# Fitting a minibinder to a bacterial single-stranded DNA-binding protein

A phenylalanine lies on a β-strand of the target, on a surface it shares with tyrosines, valines and basic side chains. The target is the SSB domain of the single-stranded DNA-binding protein from Fusobacterium nucleatum subsp. nucleatum, and the binder is a three-helix design of 70 residues.

Target sequence: MNLVVLNGRLTRDPELKFGQSGKAYSRFSIAVDRPFQSSSDKNSQTADFINCVAFGKTAEFIGEYFRKGRKILLNGRLQMSQYESEGKKITTYVVIADSVEFGE

Starting binder: SAIQDEMFSFMMPRLPPIGEAAKNGDKAKIKKLIDEMKAKYEEMLKKADDKDDVDVVYDFEMDQVKDALQ

The predicted pose of the binder on its target:
Amino acid sequence: MNLVVLNGRLTRDPELKFGQSGKAYSRFSIAVDRPFQSSSDKNSQTADFINCVAFGKTAEFIGEYFRKGRKILLNGRLQMSQYESEGKKITTYVVIADSVEFGE
Amino acid sequence: SAIQDEMFSFMMPRLPPIGEAAKNGDKAKIKKLIDEMKAKYEEMLKKADDKDDVDVVYDFEMDQVKDALQ
Repeated sequence: MNLVVLNGRLTRDPELKFGQSGKAYSRFSIAVDRPFQSSSDKNSQTADFINCVAFGKTAEFIGEYFRKGRKILLNGRLQMSQYESEGKKITTYVVIADSVEFGE
Repeated sequence: SAIQDEMFSFMMPRLPPIGEAAKNGDKAKIKKLIDEMKAKYEEMLKKADDKDDVDVVYDFEMDQVKDALQ
């Protein structure tokens, strides 16, 4: 099972673009507040910033109804990918949003 | 979808090396990595039932190549 559920807010207006076929995609990033903050490091990050992508009707919905600062509730999957060249391994992650709704 | 997963697995981890090659001025490595992504795209077009999914994922990945080259 690979399931990610996030409730956060958009860090900027989402990108909405249409591919050659007319099918949409949306790139967006959400800030998810951490439950704890280090008192000894006042410059520590207070939220996690999660890169997300959606495709098709989900992407269109995001582009139409969401803007910077809007709360979003999503479920999707975490895609990990690796490439190895010259003995160096590169690991990348993205959340693929399958369903979104308002996180109000 | 299985199309998204296969293309992400191949293409996403090639983005950081493209960015690194751009910083180093290594045009040959940039071209090699982009050509590998294009070849994978063409492979996916031949075997996928839903070519619109292949196209939209490829367009997303090429957007990220643009970011990596900056």

Binder helices 1 and 3 meet at that phenylalanine, target F55. Each candidate is made from, and compared with, the parent sequence, meaning the best design so far. All structures and all gains or losses in binding are computed, and none has been checked by experiment.

## 1. D35G and F60Y

Binder D35, in helix 2, has no steady target contact, while F60, in helix 3, rests against target Y25, R27, V53 and F55. Together, D35G and F60Y are predicted to be neutral, and the parent sequence stays. Y60 touches the same residues, suggesting that this patch accepts either aromatic ring.

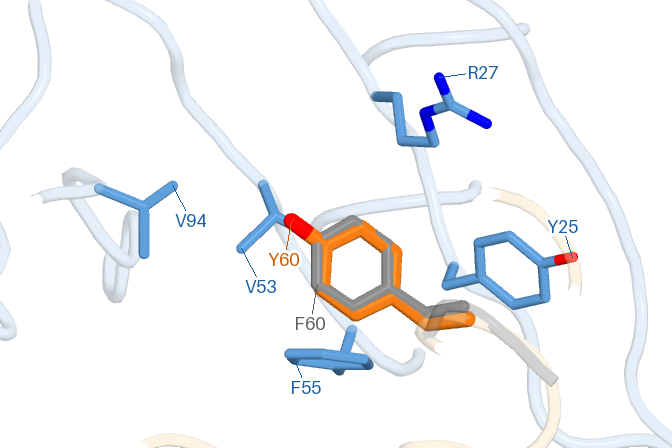
Binder F60Y, with the old side chain gray, the new one orange, and target Y25, R27, V53, F55 and V94 blue. These views use one predicted model apiece and draw its polar contacts as dashes; the description keeps to bonds found in a majority of the models.

## 2. E36F, D53Q and F60D

Binder E36 grazes target Y83, D53 forms a salt bridge with target K23, and F60 covers the patch around target Y25. With E36F, D53Q and F60D, the modelled interaction gets weaker, and the edits are dropped. Neither F36 nor Q53 holds a steady contact. D60 pairs with target R27 but no longer reaches V53, so the new salt bridge may not repay the loss of the ring and the old bridge.

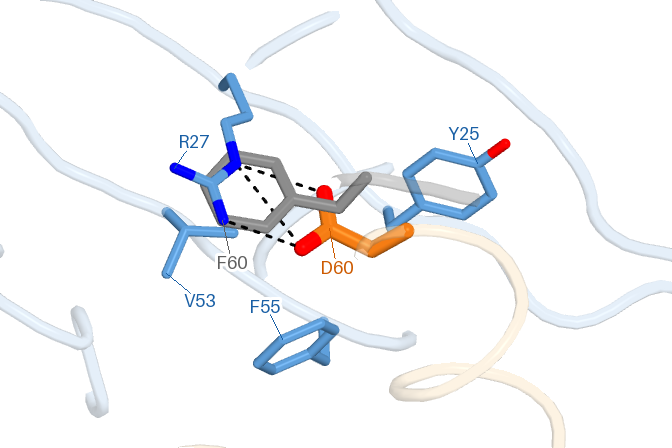
Binder F60D beside target Y25, R27, V53 and F55.

## 3. S9K, F60Y and A68L

Here F60Y accompanies S9K, which replaces a helix 1 serine hydrogen-bonded to target Q79, and A68L, away from the interface. Predicted affinity is essentially unchanged, so none is kept. Binder K9 makes a backbone hydrogen bond with target S81, and M12 gains target T92 and Y93, but Q4 releases target F55 and R77. These changes may cancel.

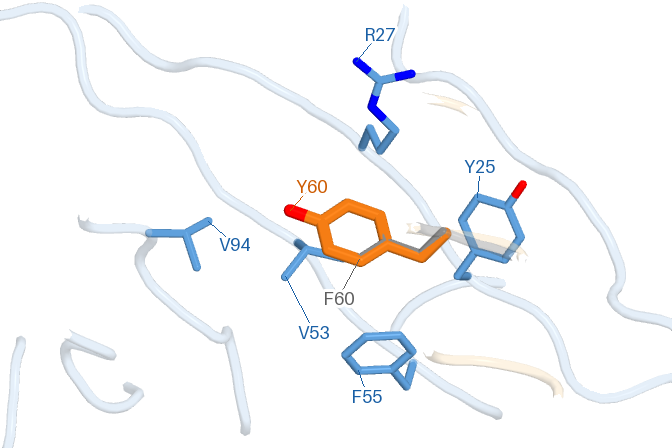
Binder F60Y among target Y25, R27, V53, F55 and V94.

## 4. F8S, L33I and V57F

Binder F8 lies against target F55, Q79 and I96, L33 against target Y83, and V57 against target F55. The candidate carrying F8S, L33I and V57F is predicted to bind more weakly and is discarded. No reliable bound arrangement emerges. Removing one ring beside target F55 while crowding in another could spoil the fit, although the edits cannot be judged separately.

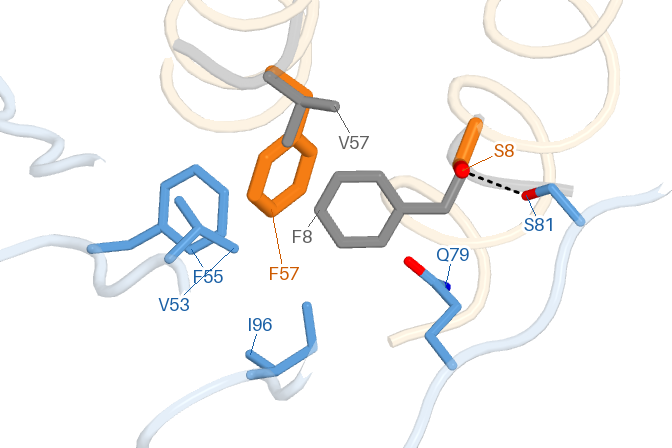
Binder F8S and V57F with target V53, F55, Q79, S81 and I96.

## 5. D5E, S9D and V56D

D5E lengthens the binder's salt-bridge partner for target R77, S9D changes its link to target Q79, and V56D replaces a valine nestled among target K23, Y25 and F55. The combination is expected to hurt and is rejected. The binder's placement becomes uncertain, plausibly because a carboxylate at position 56 would have to shed water to lie against aromatic rings.

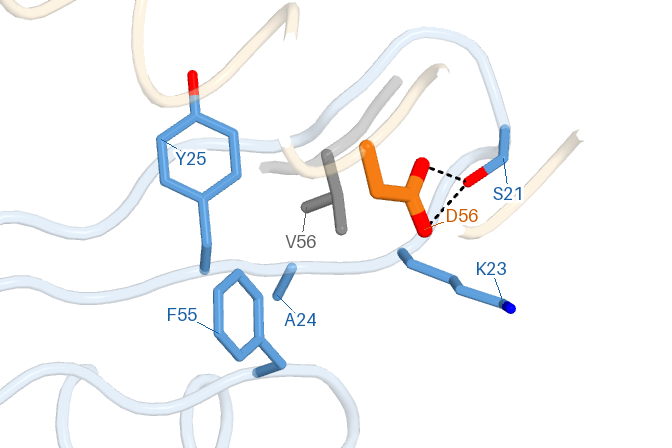
Binder V56D near target S21, K23, A24, Y25 and F55.

## 6. R14M and V56M

Binder R14 leans on target Y83, and V56 on target K23, Y25 and F55. Predicted affinity decreases with R14M and V56M, so the parent sequence stands. Again the complex cannot be modelled with confidence. Methionine is nonpolar but longer than valine, so position 56 may need compactness too, though losing R14 could also matter.

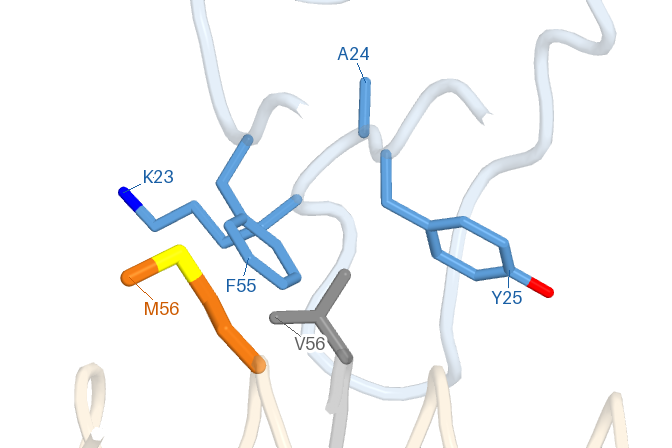
Binder V56M near target K23, A24, Y25 and F55.

## 7. D59Q and F60Y

Binder D59 touches target G19 and hydrogen-bonds to the backbone of target Q20, while F60 occupies its aromatic patch. With D59Q and F60Y, the modelled interaction gets stronger, and this becomes the parent sequence.

Y60 keeps the old ring's partners, and binder Q59 and D63 settle against target Y25. Binder D55 takes over the bond to target Q20, and Q64 bonds to target R27. Because F60Y appears in two neutral candidates, D59Q or the pairing is the likelier cause. Removing a charge from an acidic helix face may let its neighbours rearrange.

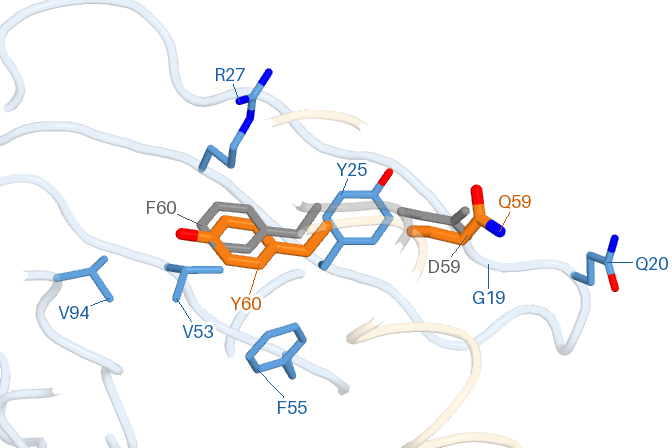
Binder F60Y and D59Q with target G19, Q20, Y25, R27, V53 and F55.

## 8. D5T

The single edit D5T removes the binder aspartate that pairs with target R77. It is predicted to be beneficial and is carried forward. T5 only brushes the arginine, but farther along helix 1, P16 meets target Y83 and E20 hydrogen-bonds to target Y83 and S85. An exposed salt bridge is often worth little, and releasing this one may let the helix sit better.

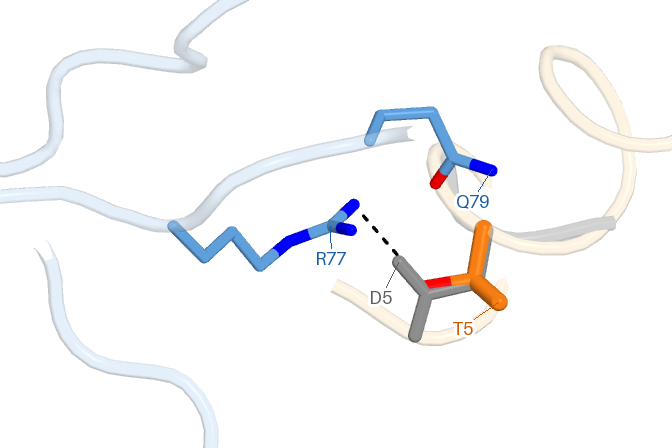
Binder D5T beside target R77 and Q79.

## 9. L45K and D53M

L45K alters a helix 2 leucine with no lasting target contact, and D53M removes the binder's salt bridge to target K23. The pair is predicted to be deleterious and is not kept. M53 lies against target K23 and F55, but binder M12 loses target Q79 and S81, and P16 loses target Y83. Perhaps L45 supports the helical bundle in a way that lysine cannot.

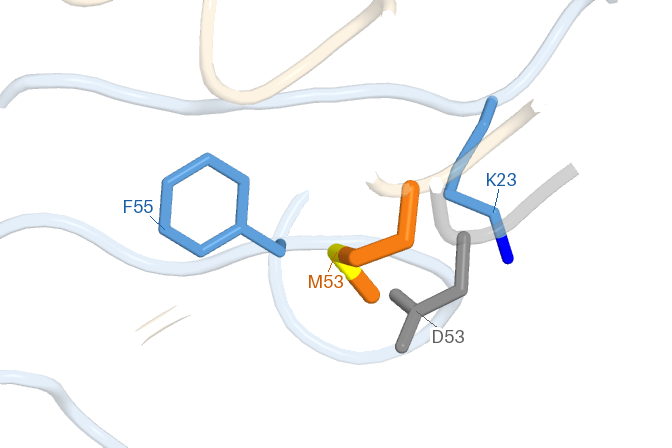
Binder D53M beside target K23 and F55.

## 10. A39G, L45K and A68L

A39G, L45K and A68L all change binder residues that lack a steady partner on the target. Predicted affinity decreases sharply, and the candidate is set aside. The new residues also stay off the interface, yet binder M12 and P16 lose the same contacts as in candidate 9. The shared L45K is a suspect, possibly aggravated by a helix-loosening glycine.

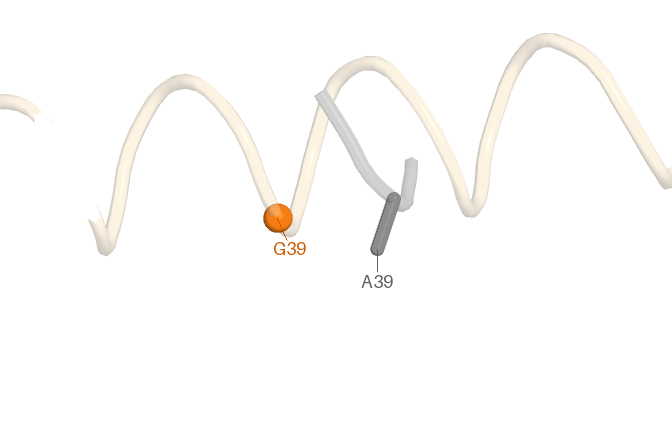
Binder A39G, with no target residue near enough to draw.

## 11. T5D, F8M and D35G

Binder T5 skims target R77, F8 contacts target F55, Q79 and I96, and D35 is off the interface. With T5D, F8M and D35G, the binder is predicted to bind more weakly, and the edits are abandoned. The salt bridge to target R77 returns, and M8 retains the ring's partners. Undoing D5T may suffice to explain the loss, although flexible methionine could also fit less well.

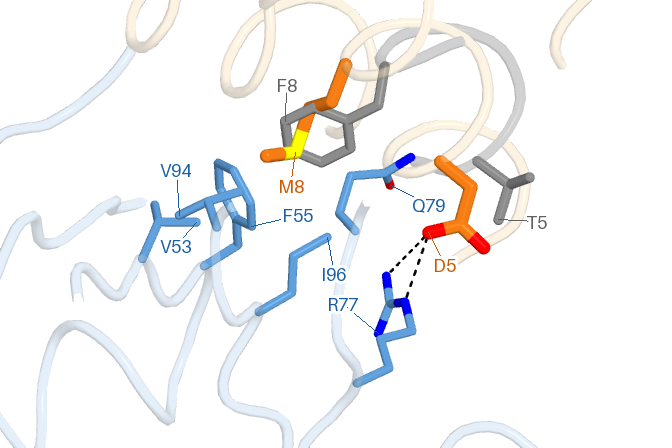
Binder F8M and T5D with target V53, F55, R77, Q79, V94 and I96.

## 12. D35G, E42K and L45K

D35G, E42K and L45K fall in binder helix 2, at positions that do not steadily touch the target. The modelled interaction gets much weaker, so the parent sequence remains. The new residues gain no contacts, while binder D55 loses target G19 and Q20, and E20 loses its bond to target Y83. A disturbed bundle is again plausible, as is a cost of adding positive charge near a site rich in lysine and arginine.

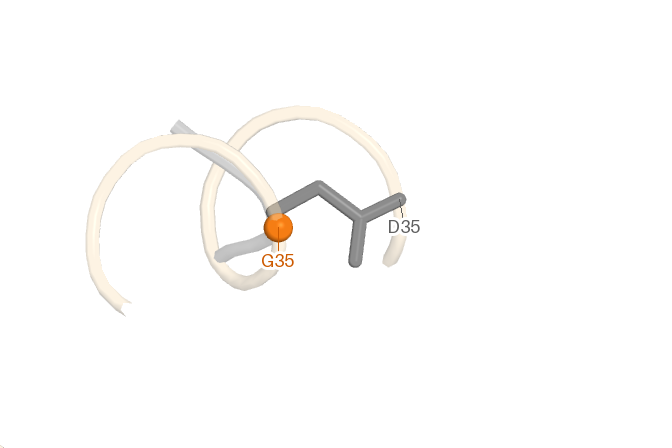
Binder D35G, with no target residue within drawing range.

## 13. A39G

A39G now appears alone, removing a binder methyl group that has no steady target contact. The edit is predicted to be neutral and is not adopted. G39 stays clear of the target, and binder P16 and E20 lose contacts with target Y83 at little apparent cost. This glycine alone therefore does not explain candidate 10, which adds to the suspicion on L45K.

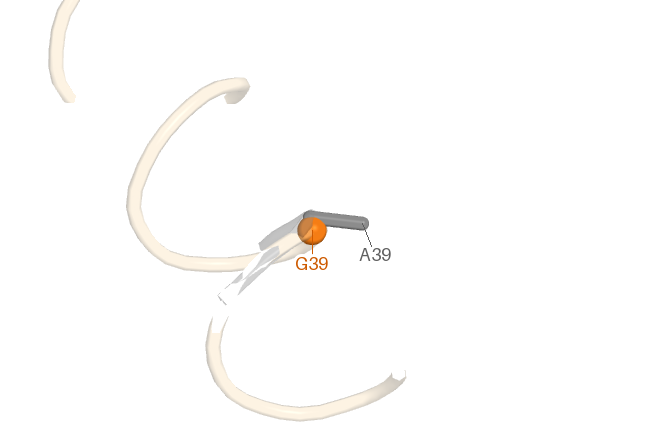
Binder A39G, too far from the target for any of its residues to appear.

## 14. S9N, K29Y and D52N

Binder S9 and K29 lightly touch target Q79 and Y83, respectively, and D52 rests on target S21. S9N, K29Y and D52N together are expected to hurt greatly and are dropped. N9 and Y29 hydrogen-bond to those same partners, and N52 keeps its contact. However, binder Q4 leaves target F55, and M12 leaves target Q79 and S81. The new polar bonds may come at the expense of more useful packing.

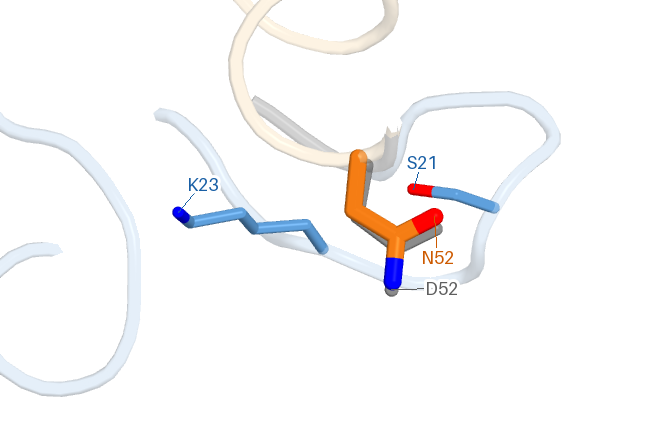
Binder D52N beside target S21 and K23.

## 15. D35G, K46A and D53M

D35G and K46A change binder positions outside the interface, while D53M replaces the salt-bridge partner of target K23. Predicted affinity increases slightly, and all three enter the parent sequence. M53 spans target K23 and F55, and binder D52 also reaches K23. Extra nonpolar cover may account for the gain, though no edit is isolated. If so, L45K probably masks that benefit in candidate 9.

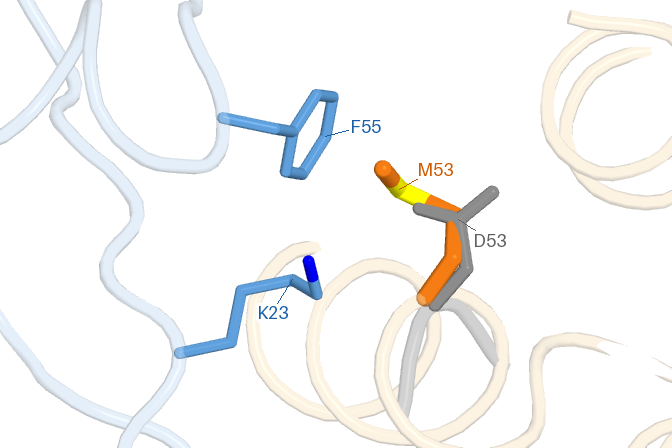
Binder D53M with target K23 and F55.

## 16. S1Y

S1Y puts a large ring at the binder's amino terminus, where serine makes only glancing contact with target R77. The candidate is predicted to bind far more weakly and is rejected. Y1 lies against the arginine and F8 gains target V53 and V94, but binder M12 loses target Q79 and Y93. Helix 1 may shift unfavorably, although the contacts do not explain so large a loss.

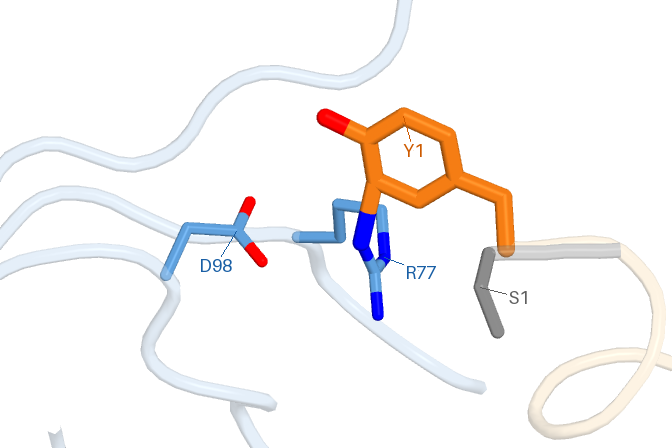
Binder S1Y near target R77 and D98.

## 17. S9D, L45A and V57M

Binder S9 just reaches target Q79, L45 has no steady target contact, and V57 sits on target F55. Under S9D, L45A and V57M, the modelled interaction gets weaker, and none is retained. D9 hydrogen-bonds to target Q79 and M57 still meets target F55, but binder M12 and D63 lose packing against target Y93 and R27, respectively. Losing the leucine may again unsettle the bundle, though either other edit could contribute.

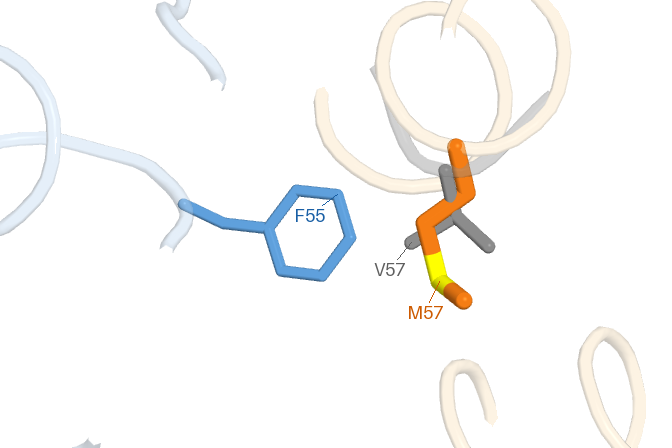
Binder V57M beside target F55.

## 18. S1E

S1E offers target R77 an acidic neighbour in place of the binder serine that grazes it. The edit is predicted to be deleterious, so serine stays. E1 makes a backbone hydrogen bond with the arginine but no salt bridge. Binder M12 loses target Y93 and Q59 loses target Y25, suggesting that closer engagement at this end disturbs packing elsewhere.

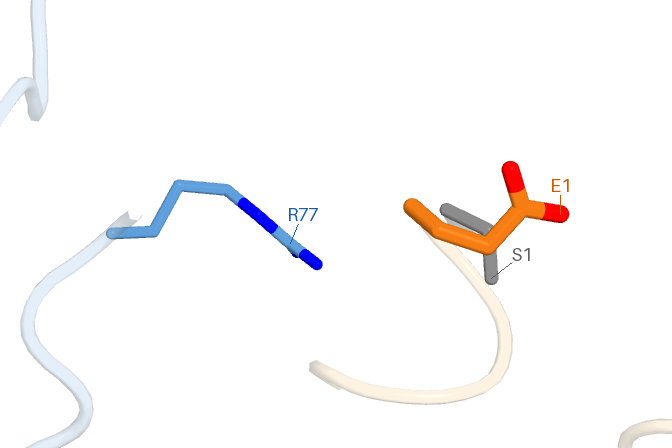
Binder S1E beside target R77.

## 19. P13G

Binder P13, in helix 1, rests against target S81. With P13G, predicted affinity hardly moves, and the parent sequence is retained. Binder G13 and F8 form backbone hydrogen bonds with target S81, while P16 and E20 lose contacts with target Y83. The smaller, more flexible residue seems to exchange one set of interactions for another of similar value.

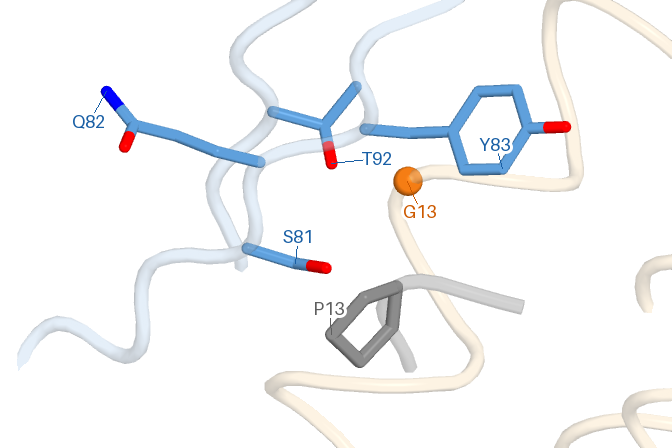
Binder P13G among target S81, Q82, Y83 and T92.

## The resulting design

The best design overall is candidate 15: SAIQTEMFSFMMPRLPPIGEAAKNGDKAKIKKLIGEMKAKYEEMLAKADDKDMVDVVYQYEMDQVKDALQ

It carries D5T, D35G, K46A, D53M, D59Q and F60Y. Its interface is modelled with confidence, and it is predicted to bind far more tightly than the starting binder.

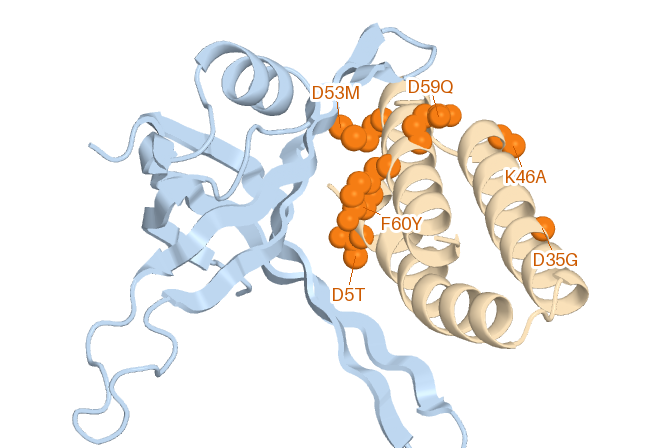
The whole final complex, with the target pale blue, the binder pale orange, and side chains that differ from the start as orange spheres.

## What this target wants from a binder

The predictions favor nonpolar cover around target F55, supplied by binder F8, M53, V56, V57 and Y60. Position 60 accepts phenylalanine or tyrosine. A ring at 8 and compact valines at 56 and 57 appear preferable, although their replacements are only tested alongside other edits. Binder M12 extends the packing toward target T92, Y93 and V94, and P16 and P17 meet target Y83.

Around this core, the models favor uncharged threonine at binder position 5 and, together with Y60, glutamine at 59. Acidic D63 and D67 pair with target K17 and R27, while binder Q4, E20, D55 and Q64 supply hydrogen bonds.

The predictions argue against tyrosine or glutamate at binder position 1 and, less directly, against aspartate at 56 or 60. They also favor keeping L45, since every candidate that replaces it fares worse even though it has no steady target contact. An added salt bridge or hydrogen bond does not by itself promise higher predicted affinity, particularly when existing packing is lost.